Student: Which surface does this antibody Fv cover on its target, a uridylate kinase from Methylobacterium?

The target sequence: MTTILKIGGSLAADSDRRSALLADVAAGLHGRCVVVPGGGAYADAVRAAQIHEGFDDAEAHRRALAAMGRMAADFCSIEPRLARSPAPWAENIDTSWVWDPTNLQVGDPDIPETWDVTSDSLALWLALRMRAARCVLVKSADASSQEDADGLAQSGLMDAAFPAFAARYEGSIAIWGPTRNVTLRQRVVV

The starting binder: VH: EVQLQQSGPELVKPGASVKVSCKASGYTLTFRILYWVKQSHGKSLEWIGYIVEILDYASYNQKFKGKATLTVDKSSSTAFMHLNSLTSEDSAVYYCARSWTIYSRALAYWGQGTSVTVSS VL: DIVLTQSPASLAVSLGQRATISCKASQSLFKKGIDGLNWYQQKPGQPPKLLIYAASHLESAIPARFSGSGSGTDFTLNIHPVQEEDAATYYCQQGREALLTFGGGTKLEIK

Computed backbone of the complex, before any changes:
């Protein structure tokens, strides 16, 4: 069973935790994983460039996908046992990968090209595409218990499109904070 | 050039329903999140909800759950807000709006507004 | 919800002078390198018009006499020099969260 593991860019400030998570994935401690990198400082640079250059949100989104791809390369430098894949749904089901989403720059009919679709929403898009059993979003702060996907988007912990993707994805969704883990939705076991 | 054209004014009785339209031009509907905003006479602006148009998914301010329903017709590039069980407190101008630069969620494009008057 | 408190509620300013409008947020609007505070002008019978986004960035086609400043929780809109067409109500709005909230408004009159 596949776990989508999104590691946010804010974990750059907690490099020990990030390195440990990547090592755990490489060691198989979470089963077969596909790691989704946040854009981190590379995405922050896109936001700054948009202010000064004036390109539209669709172009910003395309550049943010490349920012995630650059972070994917950084993750593989941190944990050399992991390799990047542009298409983890086509890879061996027994192998863990770091997703490089740069090829999504050509567009997808189900992905709005907007800043309200970021790595959290793309992790759920990938989880849906791969029929993953679990999607885990690793955050640098603990989530409040008992909020649903709409509450998380409205409070700003997740992007605005996150609930739309969560509504389509049938697997479990969890948020891992530095001190506690919260289950947003439990998969129904048949 | 993005333009949002809303339906005309509505004068309705208490307990009725109204459907406000917002037709977009100058872009494809699959491009943006559309926001809906209420402004009562002499008062500030209140966010009602948003719709992720490409996914046909609406998220609502808790205050408006059960009052407002947001939908989209992708073939006509038209979004709709349905208000039910109208009372005098629903009398307001209603706007559709969208952000062009989302990291601050600034609403750069606004419809002209639809006045809804609920009279006894 | 993030509460935005505008002051003053109304303001009368002579032509050519400076108008200063304050917006204070109940929590920091700074996220991912950006302050998510926007400013609008609204004249009677019209929709709001975006003036300033991300605290300090002037929207296209807005005159340079409008400027925004501040960060975190404290933000300011300045209009200098004030002109007759600036008579309007001004609103701040936060977009740090998808749950958008607006300030109570400041009515600017030209005396």
């Amino acid at each position: 069973m596949t776990t989508i593991l999104k590691i946010g860019g804010s974990l750059a400030a907690d490099s020990d935790r990030r390195s440990a998570l990547l090592a755990d994935v490489a060691a198989g401690l979470h089963g077969r994983c596909v790691v989704v990198p946040g854009g981190g400082a590379y995405a922050d640079a896109v936001r700054a460039a948009q202010i000064h250059e004036g390109f539209d949100d669709a172009e910003a989104h395309r550049r943010a996908l490349a920012a995630m791809g650059r972070m994917a390369a950084d993750f593989c430098s941190i944990e050399p046992r992991l390799a990047r894949s542009p298409a983890p749904w086509a890879e061996n089901i027994d192998t863990s990968w770091v997703w490089d989403p740069t090829n999504l720059q050509v567009g997808d009919p189900d992905i709005p090209e907007t800043w309200d679709v970021t790595s959290d929403s793309l992790a759920l898009w990938l989880a849906l595409r791969m029929r993953a059993a679990r999607c885990v979003l690793v955050k640098s702060a603990d989530a409040s218990s008992q909020e649903d996907a709409d509450g998380l988007a409205q409070s700003g912990l997740m992007d605005a499109a996150f609930p739309a993707f969560a509504a389509r994805y049938e697997g479990s969704i969890a948020i891992w904070g530095p001190t506690r883990n919260v289950t947003l939705r439990q998969r129904v076991v048949v | 050039e993005v333009q949002l054209q809303q339906s005309g004014p509505e004068l309705v009785k208490p307990g009725a329903s109204v459907k406000v339209s917002c037709k977009a031009s100058g872009y494809t509907l699959t491009f943006r999140i559309l926001y809906w905003v209420k402004q009562s006479h002499g008062k500030s602006l209140e966010w009602i909800g948003y719709i992720v148009e490409i996914l046909d998914y609406a998220s609502y301010n808790q205050k408006f759950k059960g009052k407002a329903t947001l939908t989209v017709d992708k073939s006509s590039s038209t979004a709709f807000m349905h208000l039910n069980s109208l009372t005098s407190e629903d009398s307001a101008v209603y706007y559709c709006a969208r952000s062009w630069t989302i990291y601050s969620r600034a609403l750069a494009y606004w419809g002209q507004g639809t006045s809804v008057t609920v009279s006894s | 919800d993030i509460v935005l408190t505008q002051s003053p509620a109304s303001l009368a300013v002579s032509l050519g002078q400076r108008a200063t409008i304050s917006c204070k947020a109940s929590q920091s609007l700074f996220k991912k390198g950006i302050d998510g505070l926007n400013w609008y002008q609204q004249k009677p019978g019209q929709p709001p018009k975006l003036l300033i986004y991300a605290a300090s960035h002037l929207e296209s086609a807005i005159p340079a006499r409008f400027s925004g400043s501040g960060s975190g929780t404290d933000f300011t809109l300045n209009i200098h020099p004030v002109q007759e067409e600036d008579a309007a109500t001004y609103y701040c709005q936060q977009g740090r969260e998808a749950l958008l909230t607006f300030g109570g408004g400041t009515k600017l009159e030209i005396k």

Tutor: It covers helical residues around R47 and I51, an acidic loop around D110 to D116, and the stretch from D150 to R168. Binder residues are marked heavy or light and numbered sequentially along each chain; all others belong to the target. Structures and binding changes alike are computed, not measured. Each variant is compared with the baseline, the best design so far.

Student: If light H57K and light L99D were adopted, would they be worth keeping?

Tutor: No, predicted binding declines sharply. Light H57 rests against I51, while light L99 packs against Q154 and shares a backbone hydrogen bond with it. The variant has no reliable pose. Charges may suit these packing sites poorly, but neither replacement can be blamed individually.

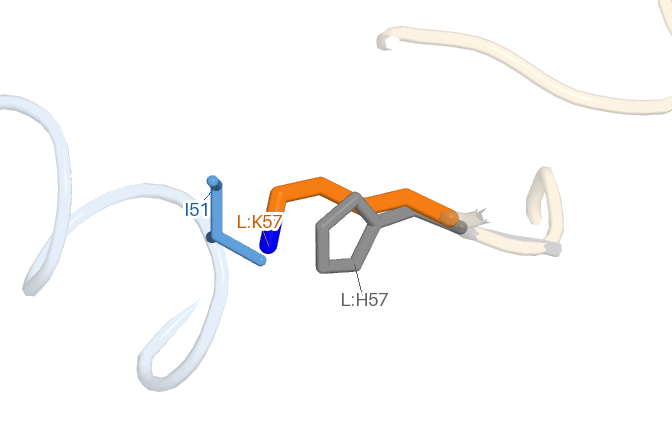
Light H57K laid onto the earlier pose near I51, with the old side chain gray, the new one orange and target residues blue. Here and below, any dashes link polar atoms that lie close in one sampled model; the discussion ignores those that don't recur across predictions.

Student: Tell me whether heavy Y50G with heavy Y103M affects binding.

Tutor: It seems to: modelled binding weakens greatly. Heavy Y50 lies against A160 and hydrogen-bonds to its backbone, and heavy Y103 covers R47 and I51. Losing both rings probably removes too much contact surface, though no dependable pose emerges to show it.

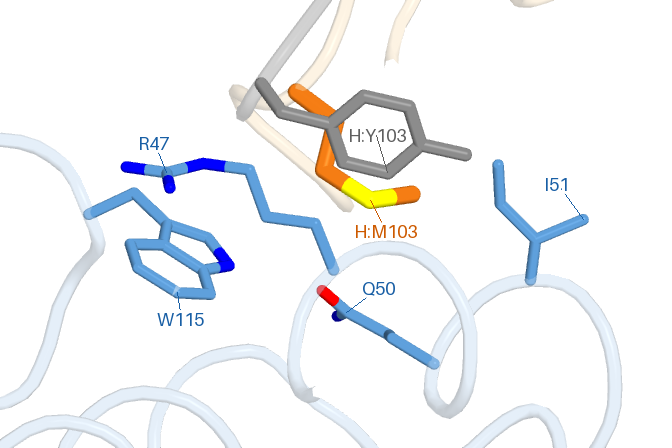
Heavy Y103M with target R47, Q50, I51 and W115.

Student: How would you characterise the impact of heavy S59R on the bound state?

Tutor: It is predicted to be strongly destabilised. The serine hydrogen-bonds to Q154, whereas with arginine the binder cannot be placed confidently. I infer that the long side chain is hard to accommodate, even with acidic D150 nearby.

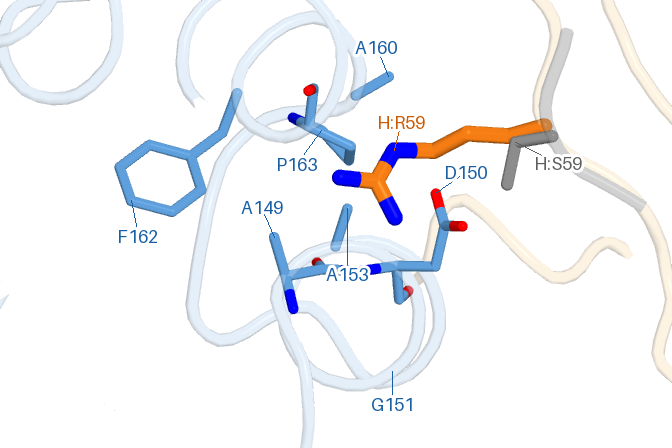
Heavy S59R laid onto the earlier pose near D150, A153, A160 and P163.

Student: Would the heavy Y57A variant bind less well than the baseline?

Tutor: Yes, far less well in the prediction. This CDR-H2 tyrosine hydrogen-bonds to D150 and spreads over P163, A164 and A167. Alanine has neither the hydroxyl nor the ring, which may be why no convincing pose remains.

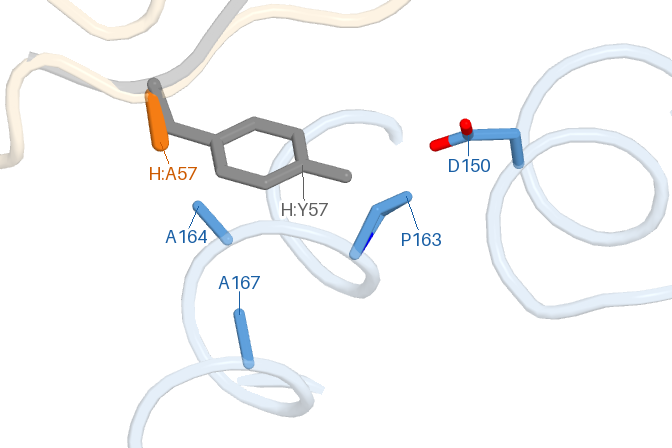
Heavy Y57A with target D150, P163, A164 and A167.

Student: What verdict would you give heavy L55F with heavy T101I?

Tutor: Favourable; predicted binding goes up, and this becomes the baseline. Heavy F55 keeps the leucine's packing against A164, F165 and R168, though it loses the D110 contact and a backbone hydrogen bond to R168. Heavy 101 only grazes the target with either side chain. Elsewhere, heavy Y57 and heavy A58 reach R187, while heavy I54 leaves P109. A ring may suit the largely nonpolar patch by F165, but the pair shares the credit.

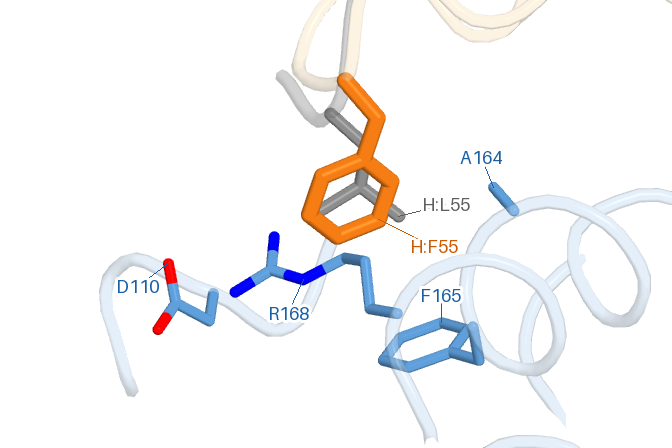
Heavy L55F with target D110, A164, F165 and R168.

Student: Would heavy Y57R be worth keeping?

Tutor: No, computed binding falls steeply, leaving no trustworthy pose. The baseline tyrosine now hydrogen-bonds to both D150 and R187. Arginine could pair with the former but might be repelled by the latter. Given the alanine result, the likelier common cause is losing tyrosine's fit over P163, A164 and A167.

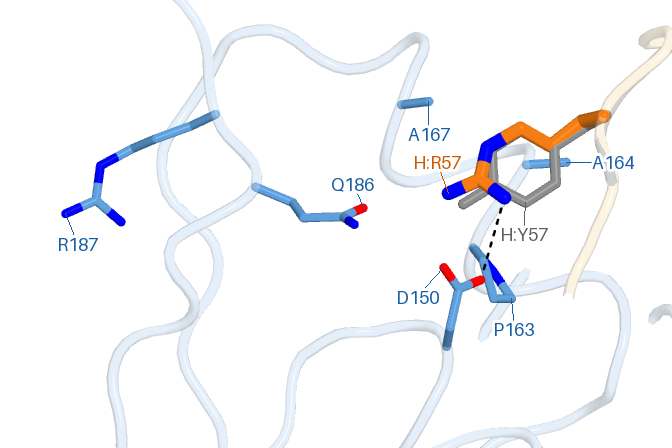
Heavy Y57R with target D150, P163, A164, A167 and R187.

Student: Do heavy F31R and heavy I102T affect binding?

Tutor: They seem to: predicted binding improves greatly, so both enter the baseline. Heavy I102 only brushes D57, whereas threonine hydrogen-bonds to it through both backbone and side chain, and also to the backbone of W115. At heavy 31, a faint touch on P112 becomes light contact along D108 and I111 to T114, an acidic loop that should welcome arginine. The R187 contacts disappear. The threonine's bonds are the most visible gain, but neither replacement is tested alone.

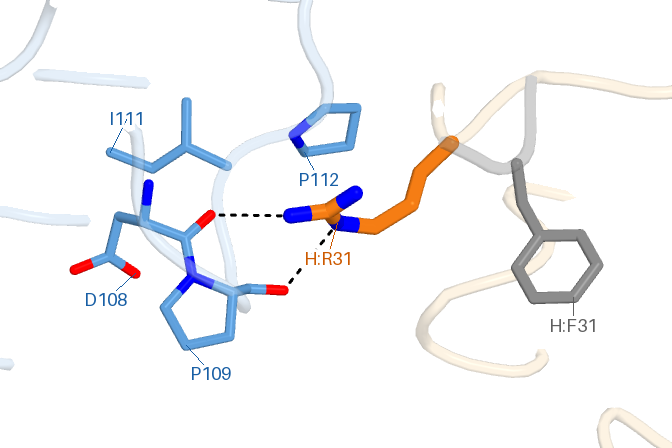
Heavy F31R with target D108, P109, I111 and P112.

Student: What do heavy R31Y and heavy Y50F do to the bound state?

Tutor: The prediction is that they destabilise it. Heavy Y31 makes no lasting contact with the loop that arginine skims. Heavy F50 still lies against A160 but lacks the hydroxyl that bonds to its backbone, and heavy I33 slips off A160. Either the lost charge or the lost hydrogen bond could be responsible.

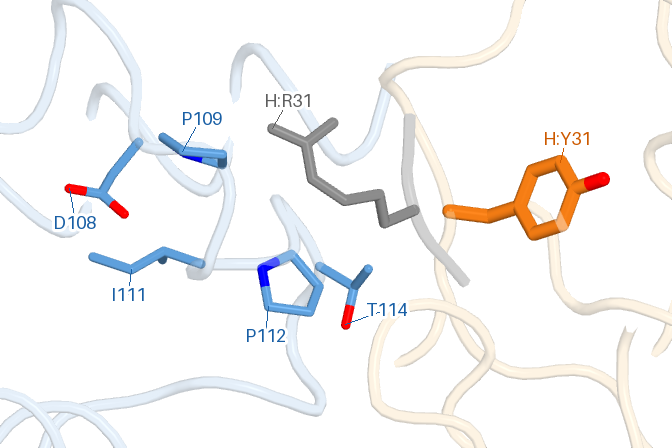
Heavy R31Y with target D108, P109, I111, P112 and T114.

Student: Would a variant with heavy I33V and heavy Y50T bind less well than the baseline?

Tutor: Yes, it is expected to bind much less well. Heavy I33 packs against D116 and A160, but valine scarcely reaches D116. Heavy T50 loses the tyrosine's hold on A160 altogether. The packing of heavy Y57 against D150 and the bond from heavy S59 to Q154 also go, suggesting that shrinking both side chains loosens their neighbours.

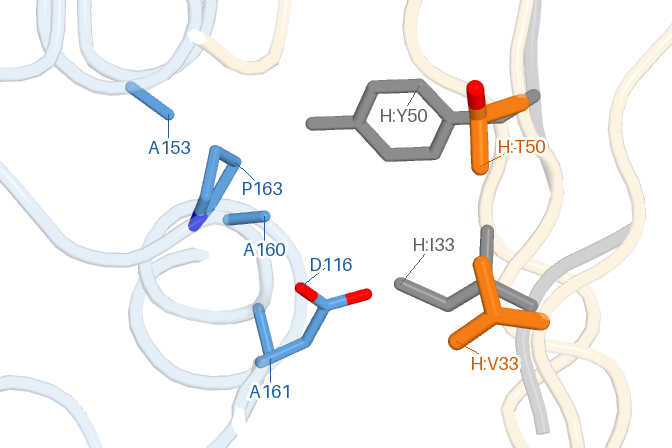
Heavy I33V and heavy Y50T with target D116, A153, A160, A161 and P163.

Student: What is your verdict on light K32H?

Tutor: Favourable; modelled binding rises, and the replacement joins the baseline. The lysine in CDR-L1 presses against R47, bringing positive charges together. Histidine, usually neutral, keeps that packing, so the gain probably comes from relieving repulsion.

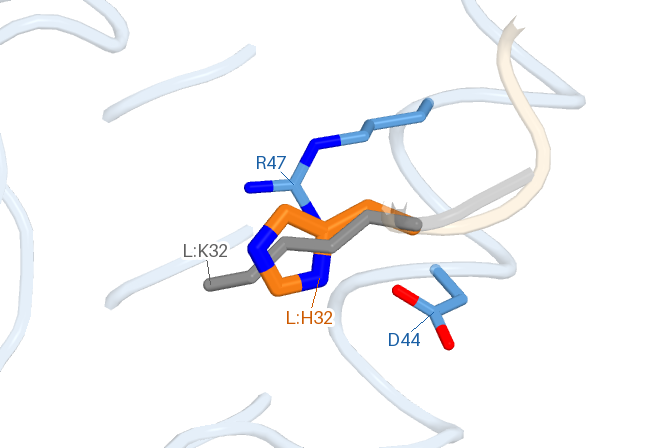
Light K32H with target D44 and R47.

Student: If heavy I54H were adopted, would it be worth keeping?

Tutor: No, predicted binding declines. Isoleucine packs against D110 and P112. Histidine stays on D110 and hydrogen-bonds to it and to the backbone of P109, but leaves P112. Heavy V52 also gains contact with A161, and heavy Y103 with R47. These gains make the decline hard to explain; perhaps the new bonds do not repay the lost packing against proline.

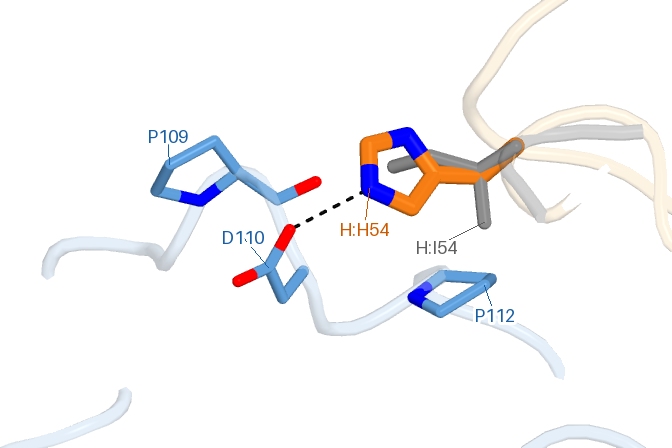
Heavy I54H with target P109, D110 and P112.

Student: Tell me whether heavy I54H combined with heavy Y103F affects binding.

Tutor: It doesn't appear to in the prediction, so the baseline stands. Histidine makes the same hydrogen bonds and this time retains P112. Heavy F103 keeps the tyrosine's packing against Q50, I51 and W115 and adds R47, while heavy R105 loses its salt bridge to D116. Since histidine alone does worse, phenylalanine seems to offset its cost, and the hydroxyl at heavy 103 looks dispensable.

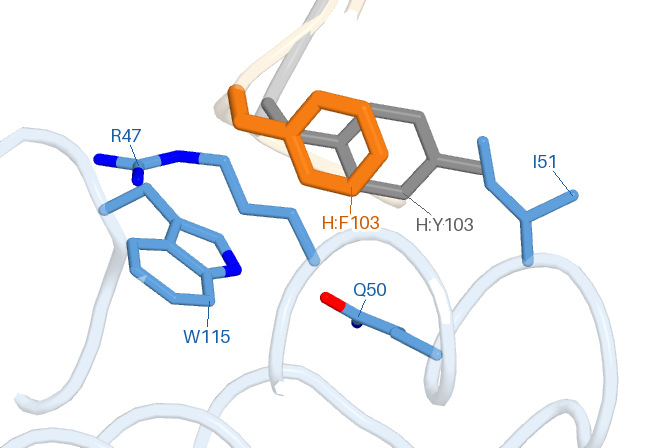
Heavy Y103F with target R47, Q50, I51 and W115.

Student: How would you characterise the impact of heavy Y50R and heavy S59M?

Tutor: The modelled bound state is greatly destabilised. Heavy R50 preserves the contacts with A160 and adds a salt bridge to D116. Methionine, however, merely rests against Q154, where heavy S59 hydrogen-bonds to both D150 and Q154. Despite small gains at R47 and G156, heavy R32 leaves T114, heavy I33 leaves A160 and heavy W47 leaves Q154. The new salt bridge apparently cannot offset those losses.

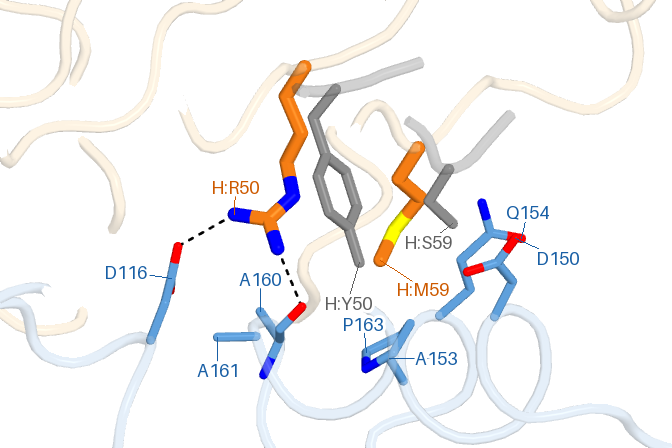
Heavy Y50R and heavy S59M with target D116, D150, Q154 and A160.

Student: Would the heavy S59D variant bind less well than the baseline?

Tutor: Yes, far less well by prediction. Aspartate keeps the hydrogen bond to Q154 but replaces the one to D150 with a close approach of negative charges, and heavy Y57 stops packing against D150. Together with the arginine result, this suggests that the site needs a small, neutral hydrogen-bond donor.

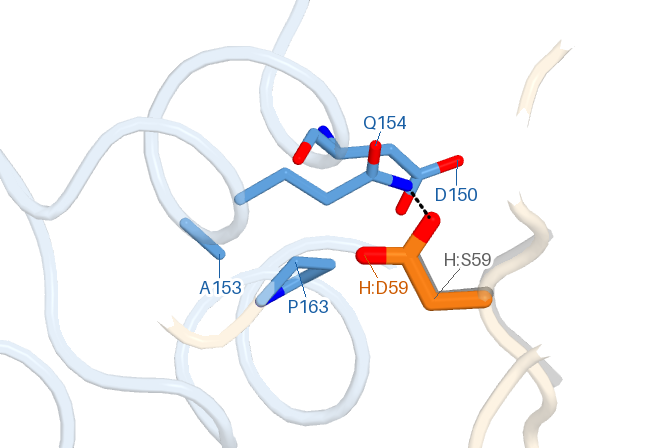
Heavy S59D with target D150, A153, Q154 and P163.

Student: What verdict would you give heavy Y57L with heavy S59A?

Tutor: Unfavourable; computed binding drops sharply, and the pose becomes uncertain. Leucine could offer some packing and alanine is small, but both lack the hydroxyls that bond to D150 and, from heavy 59, to Q154. That is a plausible cause, though the effects cannot be separated.

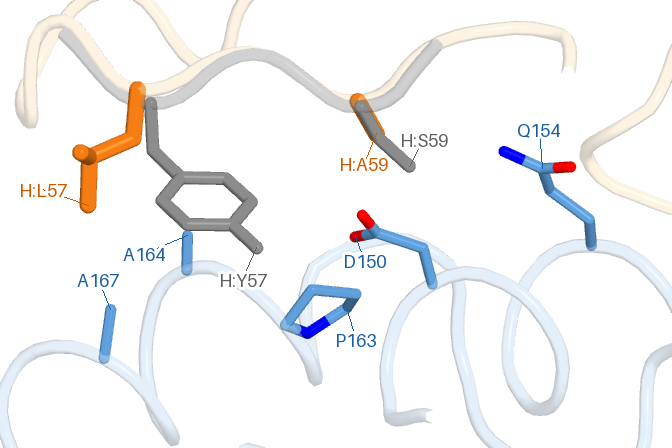
Heavy Y57L and heavy S59A with target D150, Q154, P163, A164 and A167.

Student: Which design is best overall?

Tutor: The one carrying heavy F31R, L55F, T101I and I102T with light K32H. It has a confidently modelled interface and is predicted to bind far better than the start.

Its sequence: VH: EVQLQQSGPELVKPGASVKVSCKASGYTLTRRILYWVKQSHGKSLEWIGYIVEIFDYASYNQKFKGKATLTVDKSSSTAFMHLNSLTSEDSAVYYCARSWITYSRALAYWGQGTSVTVSS VL: DIVLTQSPASLAVSLGQRATISCKASQSLFKHGIDGLNWYQQKPGQPPKLLIYAASHLESAIPARFSGSGSGTDFTLNIHPVQEEDAATYYCQQGREALLTFGGGTKLEIK

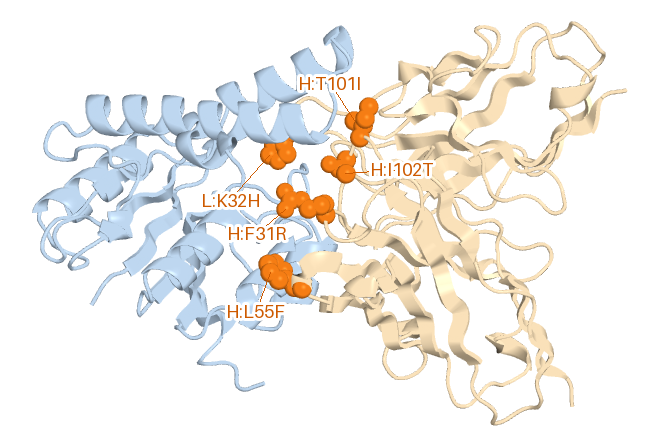
The whole final complex, with the target pale blue, the binder pale orange and side chains that differ from the start as orange spheres.

Student: So what does this target want from a binder?

Tutor: The predictions favor tyrosine at heavy 57, covering P163, A164 and A167 while bonding to D150, and serine at heavy 59, bonding to D150 and Q154. These have the clearest support, since single replacements at either cost heavily. Paired replacements also point to heavy Y50 and heavy I33 around A160.

Along the acidic loop, they favor heavy R31, which in the final design forms a salt bridge with E113 and bonds to the backbone of D108, together with heavy T102 bonding to D57 and W115. Nonpolar packing seems to suit the rest: isoleucine at heavy 54, phenylalanine at heavy 55 in company with heavy I101, and an aromatic ring at heavy 103. Beside R47, light 32 does better with histidine than lysine.

They argue against like charges facing R47 or D150, bulk at heavy 59, charging light 57 and light 99 together, and giving up established contacts merely to add a hydrogen bond or salt bridge.